The target is an acyl-CoA thioesterase from Betaproteobacteria.

Target sequence: MSTEINFMEHHAMGGYFEREVPIRFAHCDPAGIVFFPQYFVMFNNFIEEWFNEELEIPYSDLLGWRRLGLPTVSLSCDFMRPSKFGDIVTFGLSVHKLGNRSITLHISCIANGEERLRAEQVLVATSLETNKSVPIPADLLERLHIFRGDKEKLTAAELRQA

Starting minibinder sequence: MKKLTKKEREKVEKALNEFAREQAKKGFEVTYEFLDDEPDESAKYEDDFKLSKDALLASLSMEYKDGVLTGRFTAINDDGEPADNIEISIKRI

The two are predicted to dock like this:
Amino acid sequence: MSTEINFMEHHAMGGYFEREVPIRFAHCDPAGIVFFPQYFVMFNNFIEEWFNEELEIPYSDLLGWRRLGLPTVSLSCDFMRPSKFGDIVTFGLSVHKLGNRSITLHISCIANGEERLRAEQVLVATSLETNKSVPIPADLLERLHIFRGDKEKLTAAELRQA
Amino acid sequence: MKKLTKKEREKVEKALNEFAREQAKKGFEVTYEFLDDEPDESAKYEDDFKLSKDALLASLSMEYKDGVLTGRFTAINDDGEPADNIEISIKRI
């Protein structure tokens, strides 16, 4: 009863997106430990899910008819514990910074109450026609503000009324 | 400060060279460098990256910049102790 309601409220106010991800054989070296470059692939897949499912801006539309890329310009990641074949881990992300042209994400990976890694990933909105950075589009910026729970964003959305 | 013996280092280098050849078939260039810094004595968790049955590396960090993905590792010697640090860099060919 109250647990379900409180959980939903905390998620909406927390600005946090999470997904359980099974560690697959394809992610792993012969010892069954995740091969480190596969985490970067998993991060990018997770970000695409976040766009599609939480922000509700189809990632394929951005790259396709909108001609907008969000290339990673930097990533740093610290490993605390390995993940191995058969693990089910929980990836989580939050938006640490929003710039005019950039999005800085904090990504975590947790399993069995233990932090497996901590990462910071910076995306830059980039025109696929010019290959130059551009401002984050207004609709995406609005969704990012809603995700973080920023009050200024809610006011803008109320005035537009959809 | 522990270092890999000549025999241990040769095992790791052989495994890294084999790994690099396998990645090249997938379109990735792999390079590596043994570092002069101290091993991470706190690397006690089960984080081994096994290149072969005789070559174990503990993952420390990963960075992506300018199209290059770089991992830093501590090599685990034949006694199971941390030894030389190794940097492995990967980029698309």

Nothing here is measured in a laboratory: every structure is predicted, and every outcome reflects how the prediction rates the interface.

## Design 1

Problem: Binder Phe19, in helix 1, rests against target Phe35, while binder Phe49, in strand 2, contacts target Asp29 and Phe35. What follows from Phe19 to Met with Phe49 to Arg?

Solution: The design ranks better and becomes the incumbent, the best so far and the basis for further mutations. Met19 still meets Phe35, Arg49 finds no steady partner, and binder Tyr45 gains contact with target Pro82. Flexible methionine may fit the Phe35 ring well, but the mutations' effects cannot be separated.

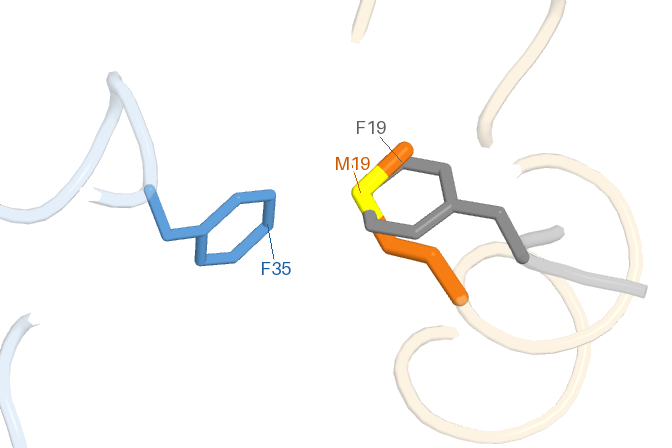
Phe19 to Met beside target Phe35, with the old side chain gray, the new one orange and the target blue. Each close-up shows one of several predicted models, with close polar atoms joined by dashes; the text follows the consensus of the predictions, so the two can differ.

## Design 2

Problem: Binder Asp54, in a loop, grazes target Ala31, and Leu57, in binder strand 3, grazes target Ile33. How do Asp54 to Val and Leu57 to Gln fare?

Solution: The pair is computed to be unfavorable and is dropped. Neither new residue keeps a steady target contact, but the old contacts are too faint to explain the decline.

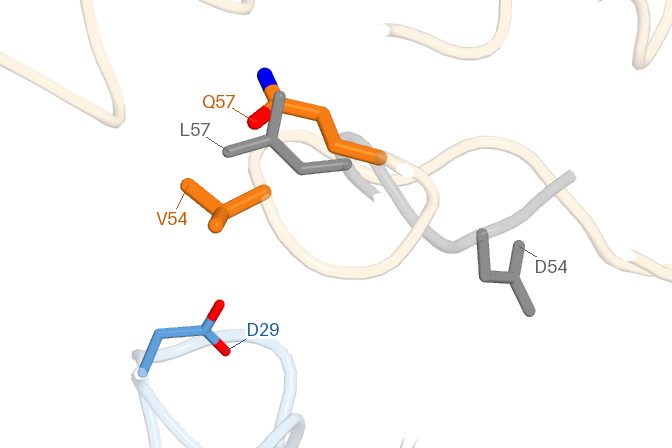
Asp54 to Val and Leu57 to Gln near target Asp29, with the old binder laid onto the new pose.

## Design 3

Problem: Met62, in binder strand 3, lies against target Phe36, Cys77 and Phe79 and shares a backbone hydrogen bond with Cys77. What does Met62 to Ala do?

Solution: It ranks worse, so methionine stays. Ala62 keeps the backbone bond and touches target Phe36 and Phe40, but no longer packs against Cys77 or Phe79. Binder Tyr45 loses target Pro82, and binder Arg49 approaches the like-charged target Arg81. A methyl group probably underfills this hydrophobic site.

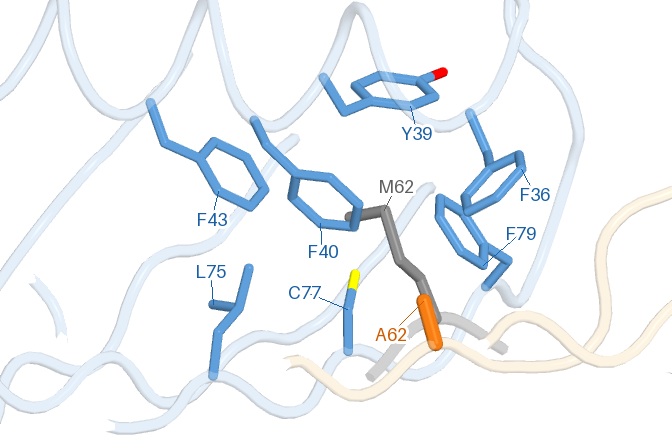
Met62 to Ala among target Phe36, Phe40, Cys77 and Phe79.

## Design 4

Problem: Ser59, in binder strand 3, contacts target Phe79. In strand 4, Leu69 meets target Phe36 and Pro37, and Phe73 meets Phe36. What happens with Ser59 to Asp, Leu69 to Lys and Phe73 to Leu?

Solution: The design ranks far worse and is discarded, with no reliable placement on the target. Burying charges against aromatic rings is a plausible cause, though the smaller side chain at 73 may contribute.

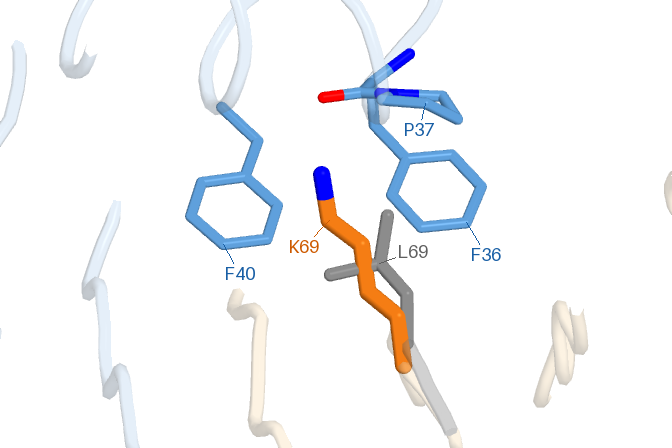
Leu69 to Lys, laid onto the incumbent's pose, near target Phe36, Pro37 and Phe40.

## Design 5

Problem: Binder Ser59 is small and polar and sits against target Phe79. How does Ser59 to Leu compare?

Solution: This mutation is computed to be favorable and joins the incumbent. Leu59 keeps Phe79 and also reaches target Phe36 and Tyr39. Its larger, nonpolar side chain probably fills space among the rings that serine leaves open.

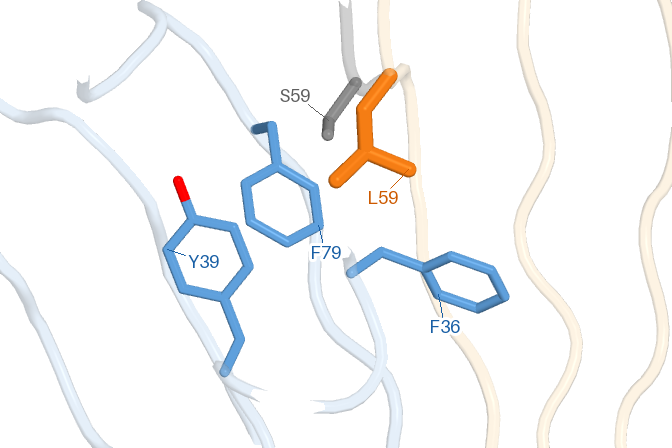
Ser59 to Leu with target Phe36, Tyr39 and Phe79.

## Design 6

Problem: Binder Leu59 contacts target Phe36, Tyr39 and Phe79, neighboring Leu60 bonds to the Phe79 backbone, and Leu69 covers target Phe36 and Pro37. What comes of Leu59 to Val, Leu60 to Trp and Leu69 to Thr?

Solution: Together they rank worse, and the leucines remain. Trp60 preserves the backbone bond, but Val59 reaches only Phe79 and Thr69 only Phe36. Binder Met62 and Ile90 pick up target Phe40 and Phe35, respectively. The shorter side chains at 59 and 69 likely surrender more packing than this restores.

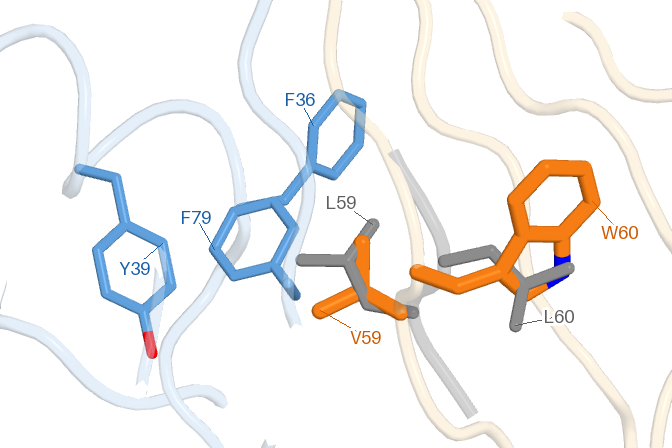
Leu59 to Val and Leu60 to Trp beside target Phe36, Tyr39 and Phe79.

## Design 7

Problem: Binder Leu59 sits among the same target rings, while Gly71, in strand 4, only brushes target Phe36. How does Leu59 to Met with Gly71 to Trp rank?

Solution: Far worse, so the incumbent stands. The prediction settles on no dependable complex. Methionine is a fairly conservative replacement, so suspicion falls on tryptophan, which may not fit the space beside Phe36.

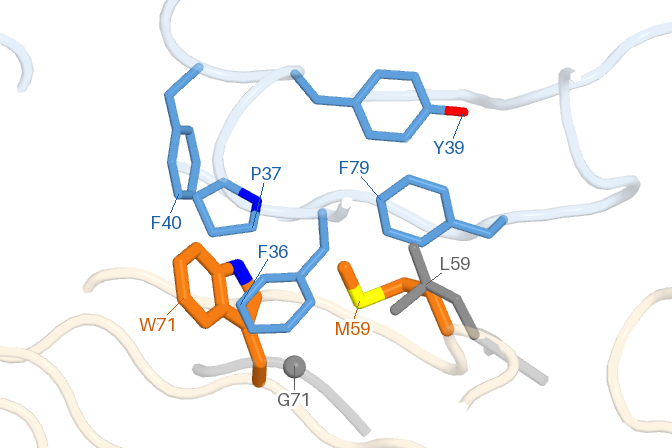
Leu59 to Met and Gly71 to Trp near target Phe36, Tyr39, Phe40 and Phe79.

## Design 8

Problem: In the incumbent, Lys50 of strand 2 makes only glancing contact with target Asp29. What is the effect of Lys50 to Ser?

Solution: The ranking is essentially unchanged, and lysine is retained. Ser50 lightly touches target Ile33 and Lys84. The long, positive side chain apparently contributes little in this setting.

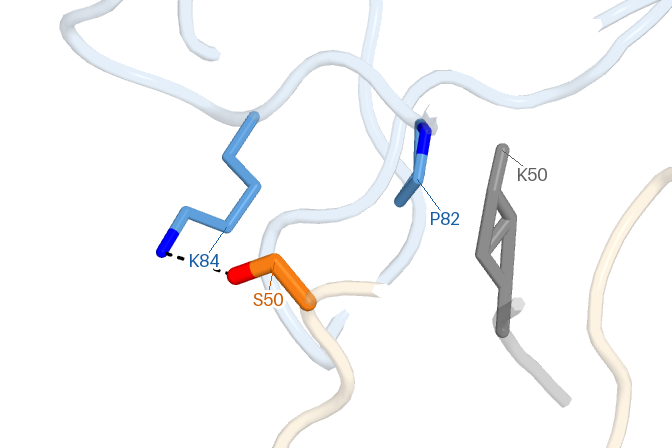
Lys50 to Ser near target Pro82 and Lys84, with the old binder laid onto the new pose.

## Design 9

Problem: Binder loop residue Asp48 skims target Ile33. Does Asp48 to Glu alter the ranking?

Solution: The mutation is computed to be about neutral and is not kept. Glu48 has no lasting target contact, so lengthening the acidic side chain seems to offer nothing.

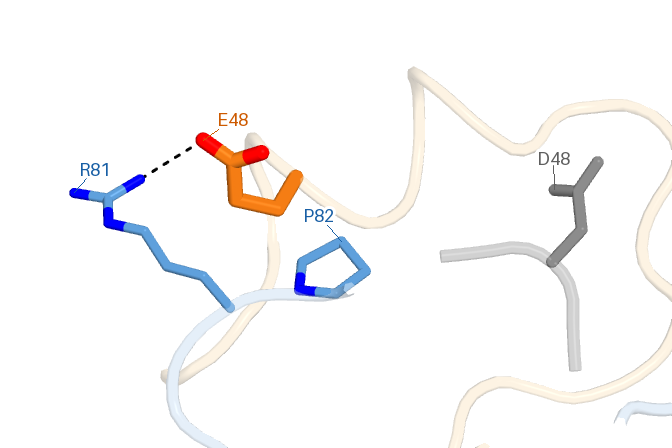
Asp48 to Glu near target Arg81 and Pro82, with the old binder laid onto the new pose.

## Design 10

Problem: Binder Asp48 skims target Ile33, and Arg49 now lies against target Ile33 and Pro82. Glu63, in binder strand 3, grazes target Leu75 and Ser76. What do Asp48 to Ala, Arg49 to Phe and Glu63 to Trp produce?

Solution: The design ranks better and becomes the incumbent. Phe49, the starting residue restored, packs against target Asp29, Ile33 and Phe35, and the binder's Lys50 backbone bonds to Asp29. Ala48 only brushes Asp29 and Ile33, as Trp63 does Leu75 and Ser76. Binder Gln23 loses target Phe35, and Ile90 loses target Pro37. Aromatic packing at 49 is a likely contributor, though it is not isolated here.

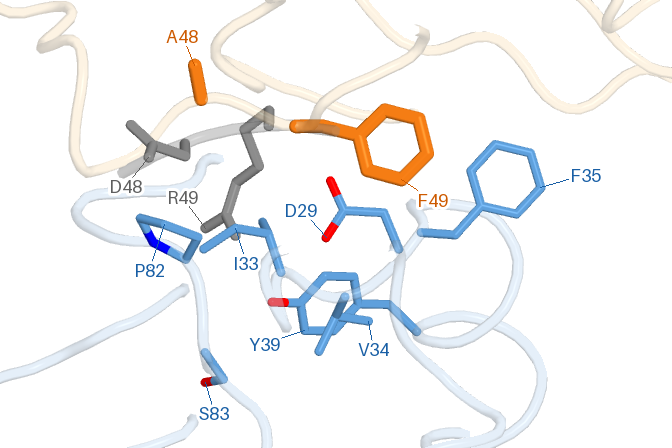
Arg49 to Phe and Asp48 to Ala by target Asp29, Ile33, Phe35 and Pro82.

## Design 11

Problem: Binder Phe49 covers target Asp29, Ile33 and Phe35, and Lys50 bonds to Asp29. Tyr64, in binder strand 3, contacts target Phe40, Thr72 and Leu75 and pairs with the Leu75 backbone. How do Phe49 to Glu, Lys50 to Ser and Tyr64 to Leu fare?

Solution: They are computed to be strongly unfavorable and are dropped. No trustworthy bound arrangement emerges. Glutamate may be repelled by Asp29, and removing the rings at 49 and 64 probably costs packing at separate sites.

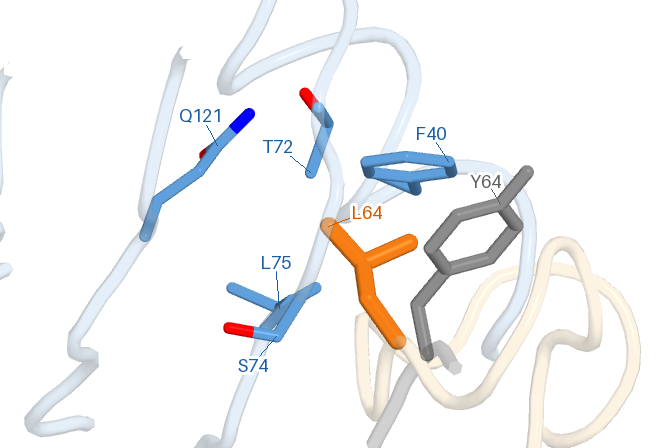
Tyr64 to Leu, laid onto the incumbent's pose, near target Phe40, Thr72, Ser74 and Leu75.

## Design 12

Problem: Binder Ala48 brushes target Asp29 and Ile33, while Lys50 and Tyr64 make the contacts just described. With Phe49 untouched, what follows from Ala48 to Asn, Lys50 to Ser and Tyr64 to Leu?

Solution: This design also ranks far worse, cannot be placed with confidence and is set aside. Serine at 50 is about neutral in design 8, which points toward the loss of Tyr64. That comparison involves an earlier incumbent, however, and Asn48 may also matter.

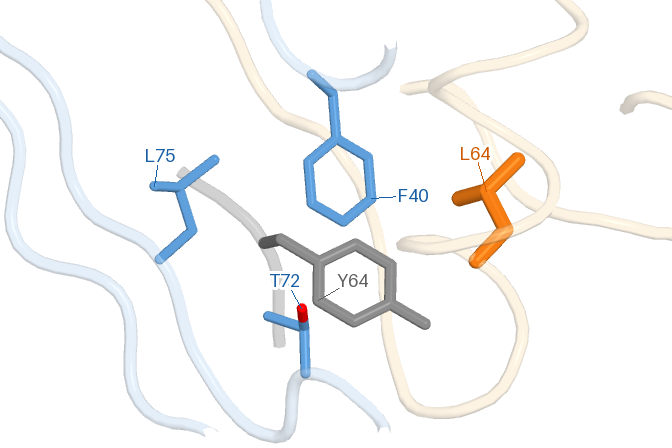
Tyr64 to Leu, overlaid on the incumbent's pose, beside target Phe40, Thr72 and Leu75.

## Design 13

Problem: The ring of binder Phe49 spans target Asp29, Ile33 and Phe35. What does Phe49 to Leu do alone?

Solution: Leucine ranks worse, so phenylalanine stays. Leu49 holds Asp29 and Ile33 but misses Phe35, while binder Ile90 regains target Pro37. Hydrophobicity alone seems insufficient here, with the broad ring better able to cover this target loop.

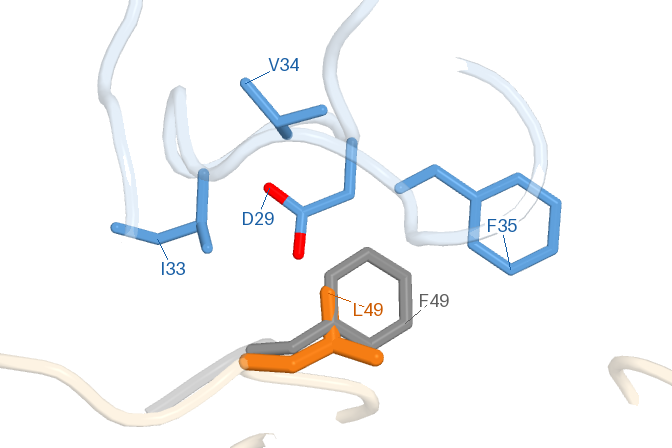
Phe49 to Leu against target Asp29, Ile33, Val34 and Phe35.

## Design 14

Problem: Binder Trp63 grazes target Leu75 and Ser76, and Thr70, in strand 4, just reaches target Phe36. How does Trp63 to Tyr with Thr70 to Ile compare?

Solution: The pair is computed to be unfavorable and is not adopted. Tyr63 packs against Ser76, Ile70 remains marginal at Phe36, and binder Met62 gains target Phe40. These contacts do not explain the result.

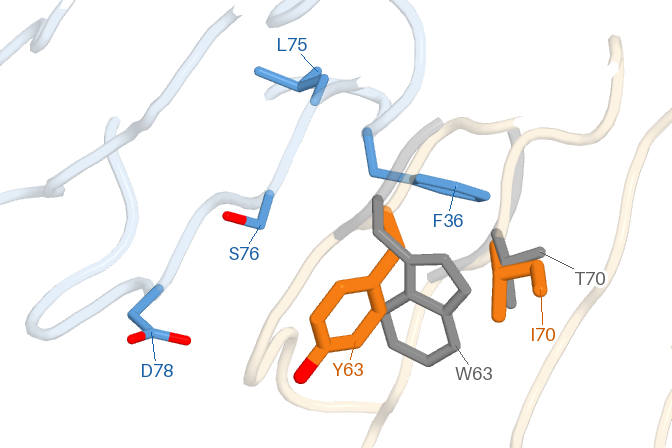
Trp63 to Tyr and Thr70 to Ile near target Phe36, Leu75, Ser76 and Asp78.

## Design 15

Problem: In binder strand 3, Ser61 lightly touches target Cys77, Asp78 and Phe79, while Tyr64 rests on target Phe40, Thr72 and Leu75. What results from Ser61 to Val and Tyr64 to Arg?

Solution: The design ranks far worse, leaving the incumbent in place. Its position on the target is uncertain. Charged arginine probably suits the largely nonpolar Tyr64 site poorly, although Val61 could share the blame.

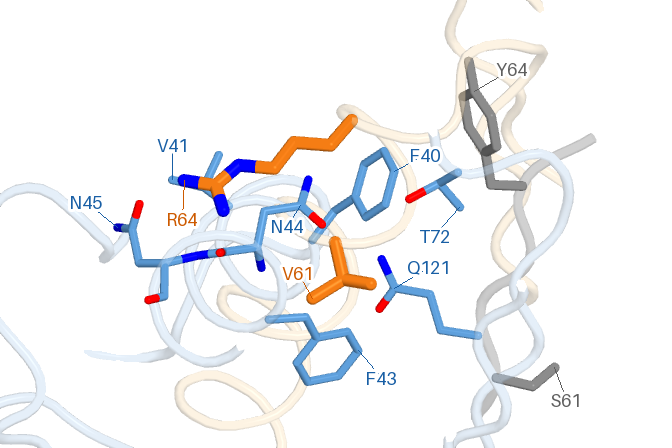
Tyr64 to Arg and Ser61 to Val, laid onto the incumbent's pose, with target Phe40, Phe43, Asn44 and Thr72.

## Design 16

Problem: Asp66, in a binder loop, makes faint contact with target Val73. What happens with Asp66 to Trp?

Solution: The mutation is computed to be strongly unfavorable, and aspartate stays. No reliable complex is predicted, which the faint original contact does not explain. Tryptophan may crowd the target or disturb the turn between binder strands 3 and 4.

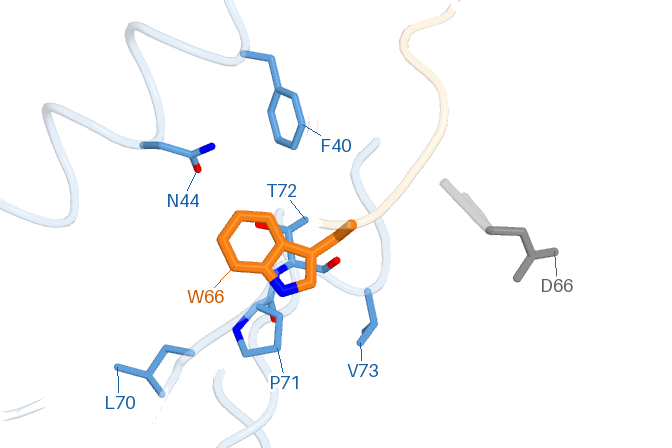
Asp66 to Trp, laid onto the incumbent's pose, near target Leu70, Pro71, Thr72 and Val73.

## Design 17

Problem: The backbone of binder loop residue Glu46 bonds to target Lys84. Binder Met62 contacts target Phe36, Cys77 and Phe79, and Trp63 grazes target Leu75 and Ser76. How do Glu46 to Leu, Met62 to Tyr and Trp63 to Gly rank?

Solution: They rank far worse and are discarded, with no convincing placement. Rigid tyrosine may not fit where methionine bends, and glycine may loosen the strand that pairs with the target. The individual effects remain unresolved.

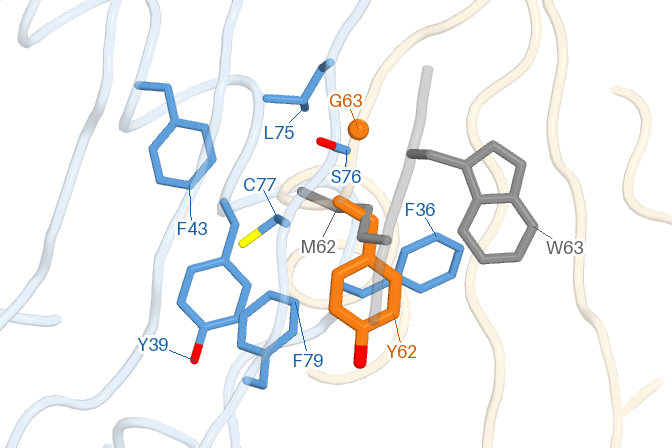
Met62 to Tyr and Trp63 to Gly, laid onto the incumbent's pose, among target Phe36, Leu75, Cys77 and Phe79.

## Design 18

Problem: Binder Phe49 covers target Asp29, Ile33 and Phe35, Lys50 bonds to Asp29, and Ser61 skims target Cys77, Asp78 and Phe79. What comes of Phe49 to Tyr, Lys50 to Met and Ser61 to Phe?

Solution: The combination is computed to be strongly unfavorable, so the incumbent holds. Without a dependable bound structure, the cause is uncertain. A bulky ring at 61 could obstruct strand pairing, or the added hydroxyl at 49 could fit poorly.

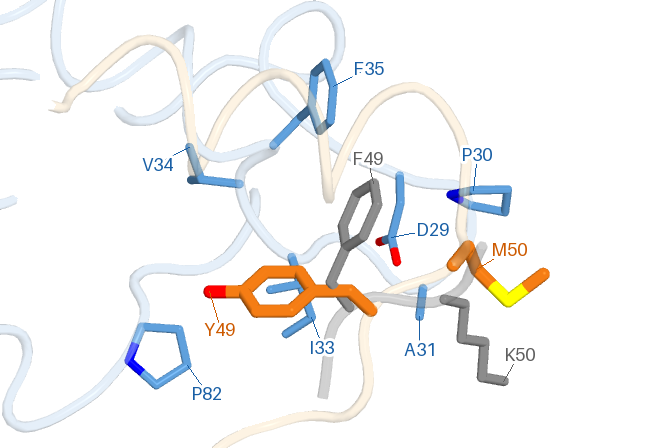
Phe49 to Tyr and Lys50 to Met, laid onto the incumbent's pose, near target Asp29, Ile33 and Phe35.

## What the predictions favor

Design 10 is the best overall and ranks far better than the start. It carries Phe19 to Met, Asp48 to Ala, Ser59 to Leu and Glu63 to Trp, and its interface is predicted with confidence.

Final sequence: MKKLTKKEREKVEKALNEMAREQAKKGFEVTYEFLDDEPDESAKYEDAFKLSKDALLALLSMWYKDGVLTGRFTAINDDGEPADNIEISIKRI

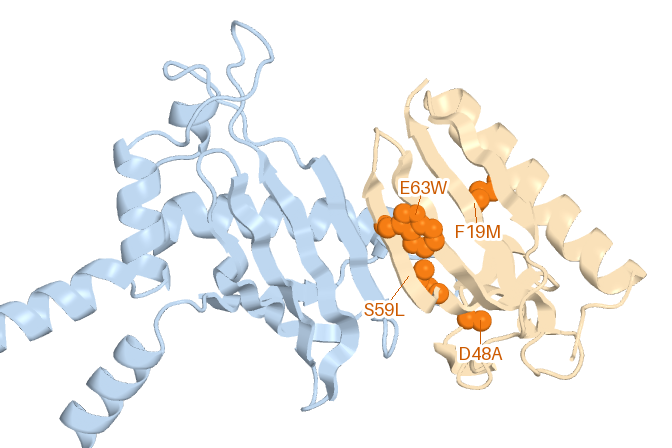
The final complex, with the target pale blue, the binder pale orange and side chains that differ from the start as orange spheres.

The predictions favor a binder strand that pairs with the target's strand, joining the backbones of binder Leu60, Met62 and Tyr64 to target Phe79, Cys77 and Leu75. Its side chains should fill the neighboring aromatic surface. Single mutations support leucine over serine at 59 and methionine over alanine at 62, while support for tyrosine at 64 comes only from combined mutations. Binder Leu69, Phe73, Ile88 and Ile90 complete a nonpolar cover over target Phe36.

At the target's loops, the predictions favor phenylalanine over leucine at binder position 49, where it joins Met19 against target Phe35. Polar contacts lie alongside: the binder's Glu46 and Lys50 backbones bond to target Lys84 and Asp29, and binder Asp47 forms a salt bridge with target Arg81.

The rankings argue against shrinking the main hydrophobic side chains and against tryptophan at binder position 66. Less directly, they warn against charges at 59, 64 or 69, large rings at 61, 62 or 71, and glycine within the pairing strand.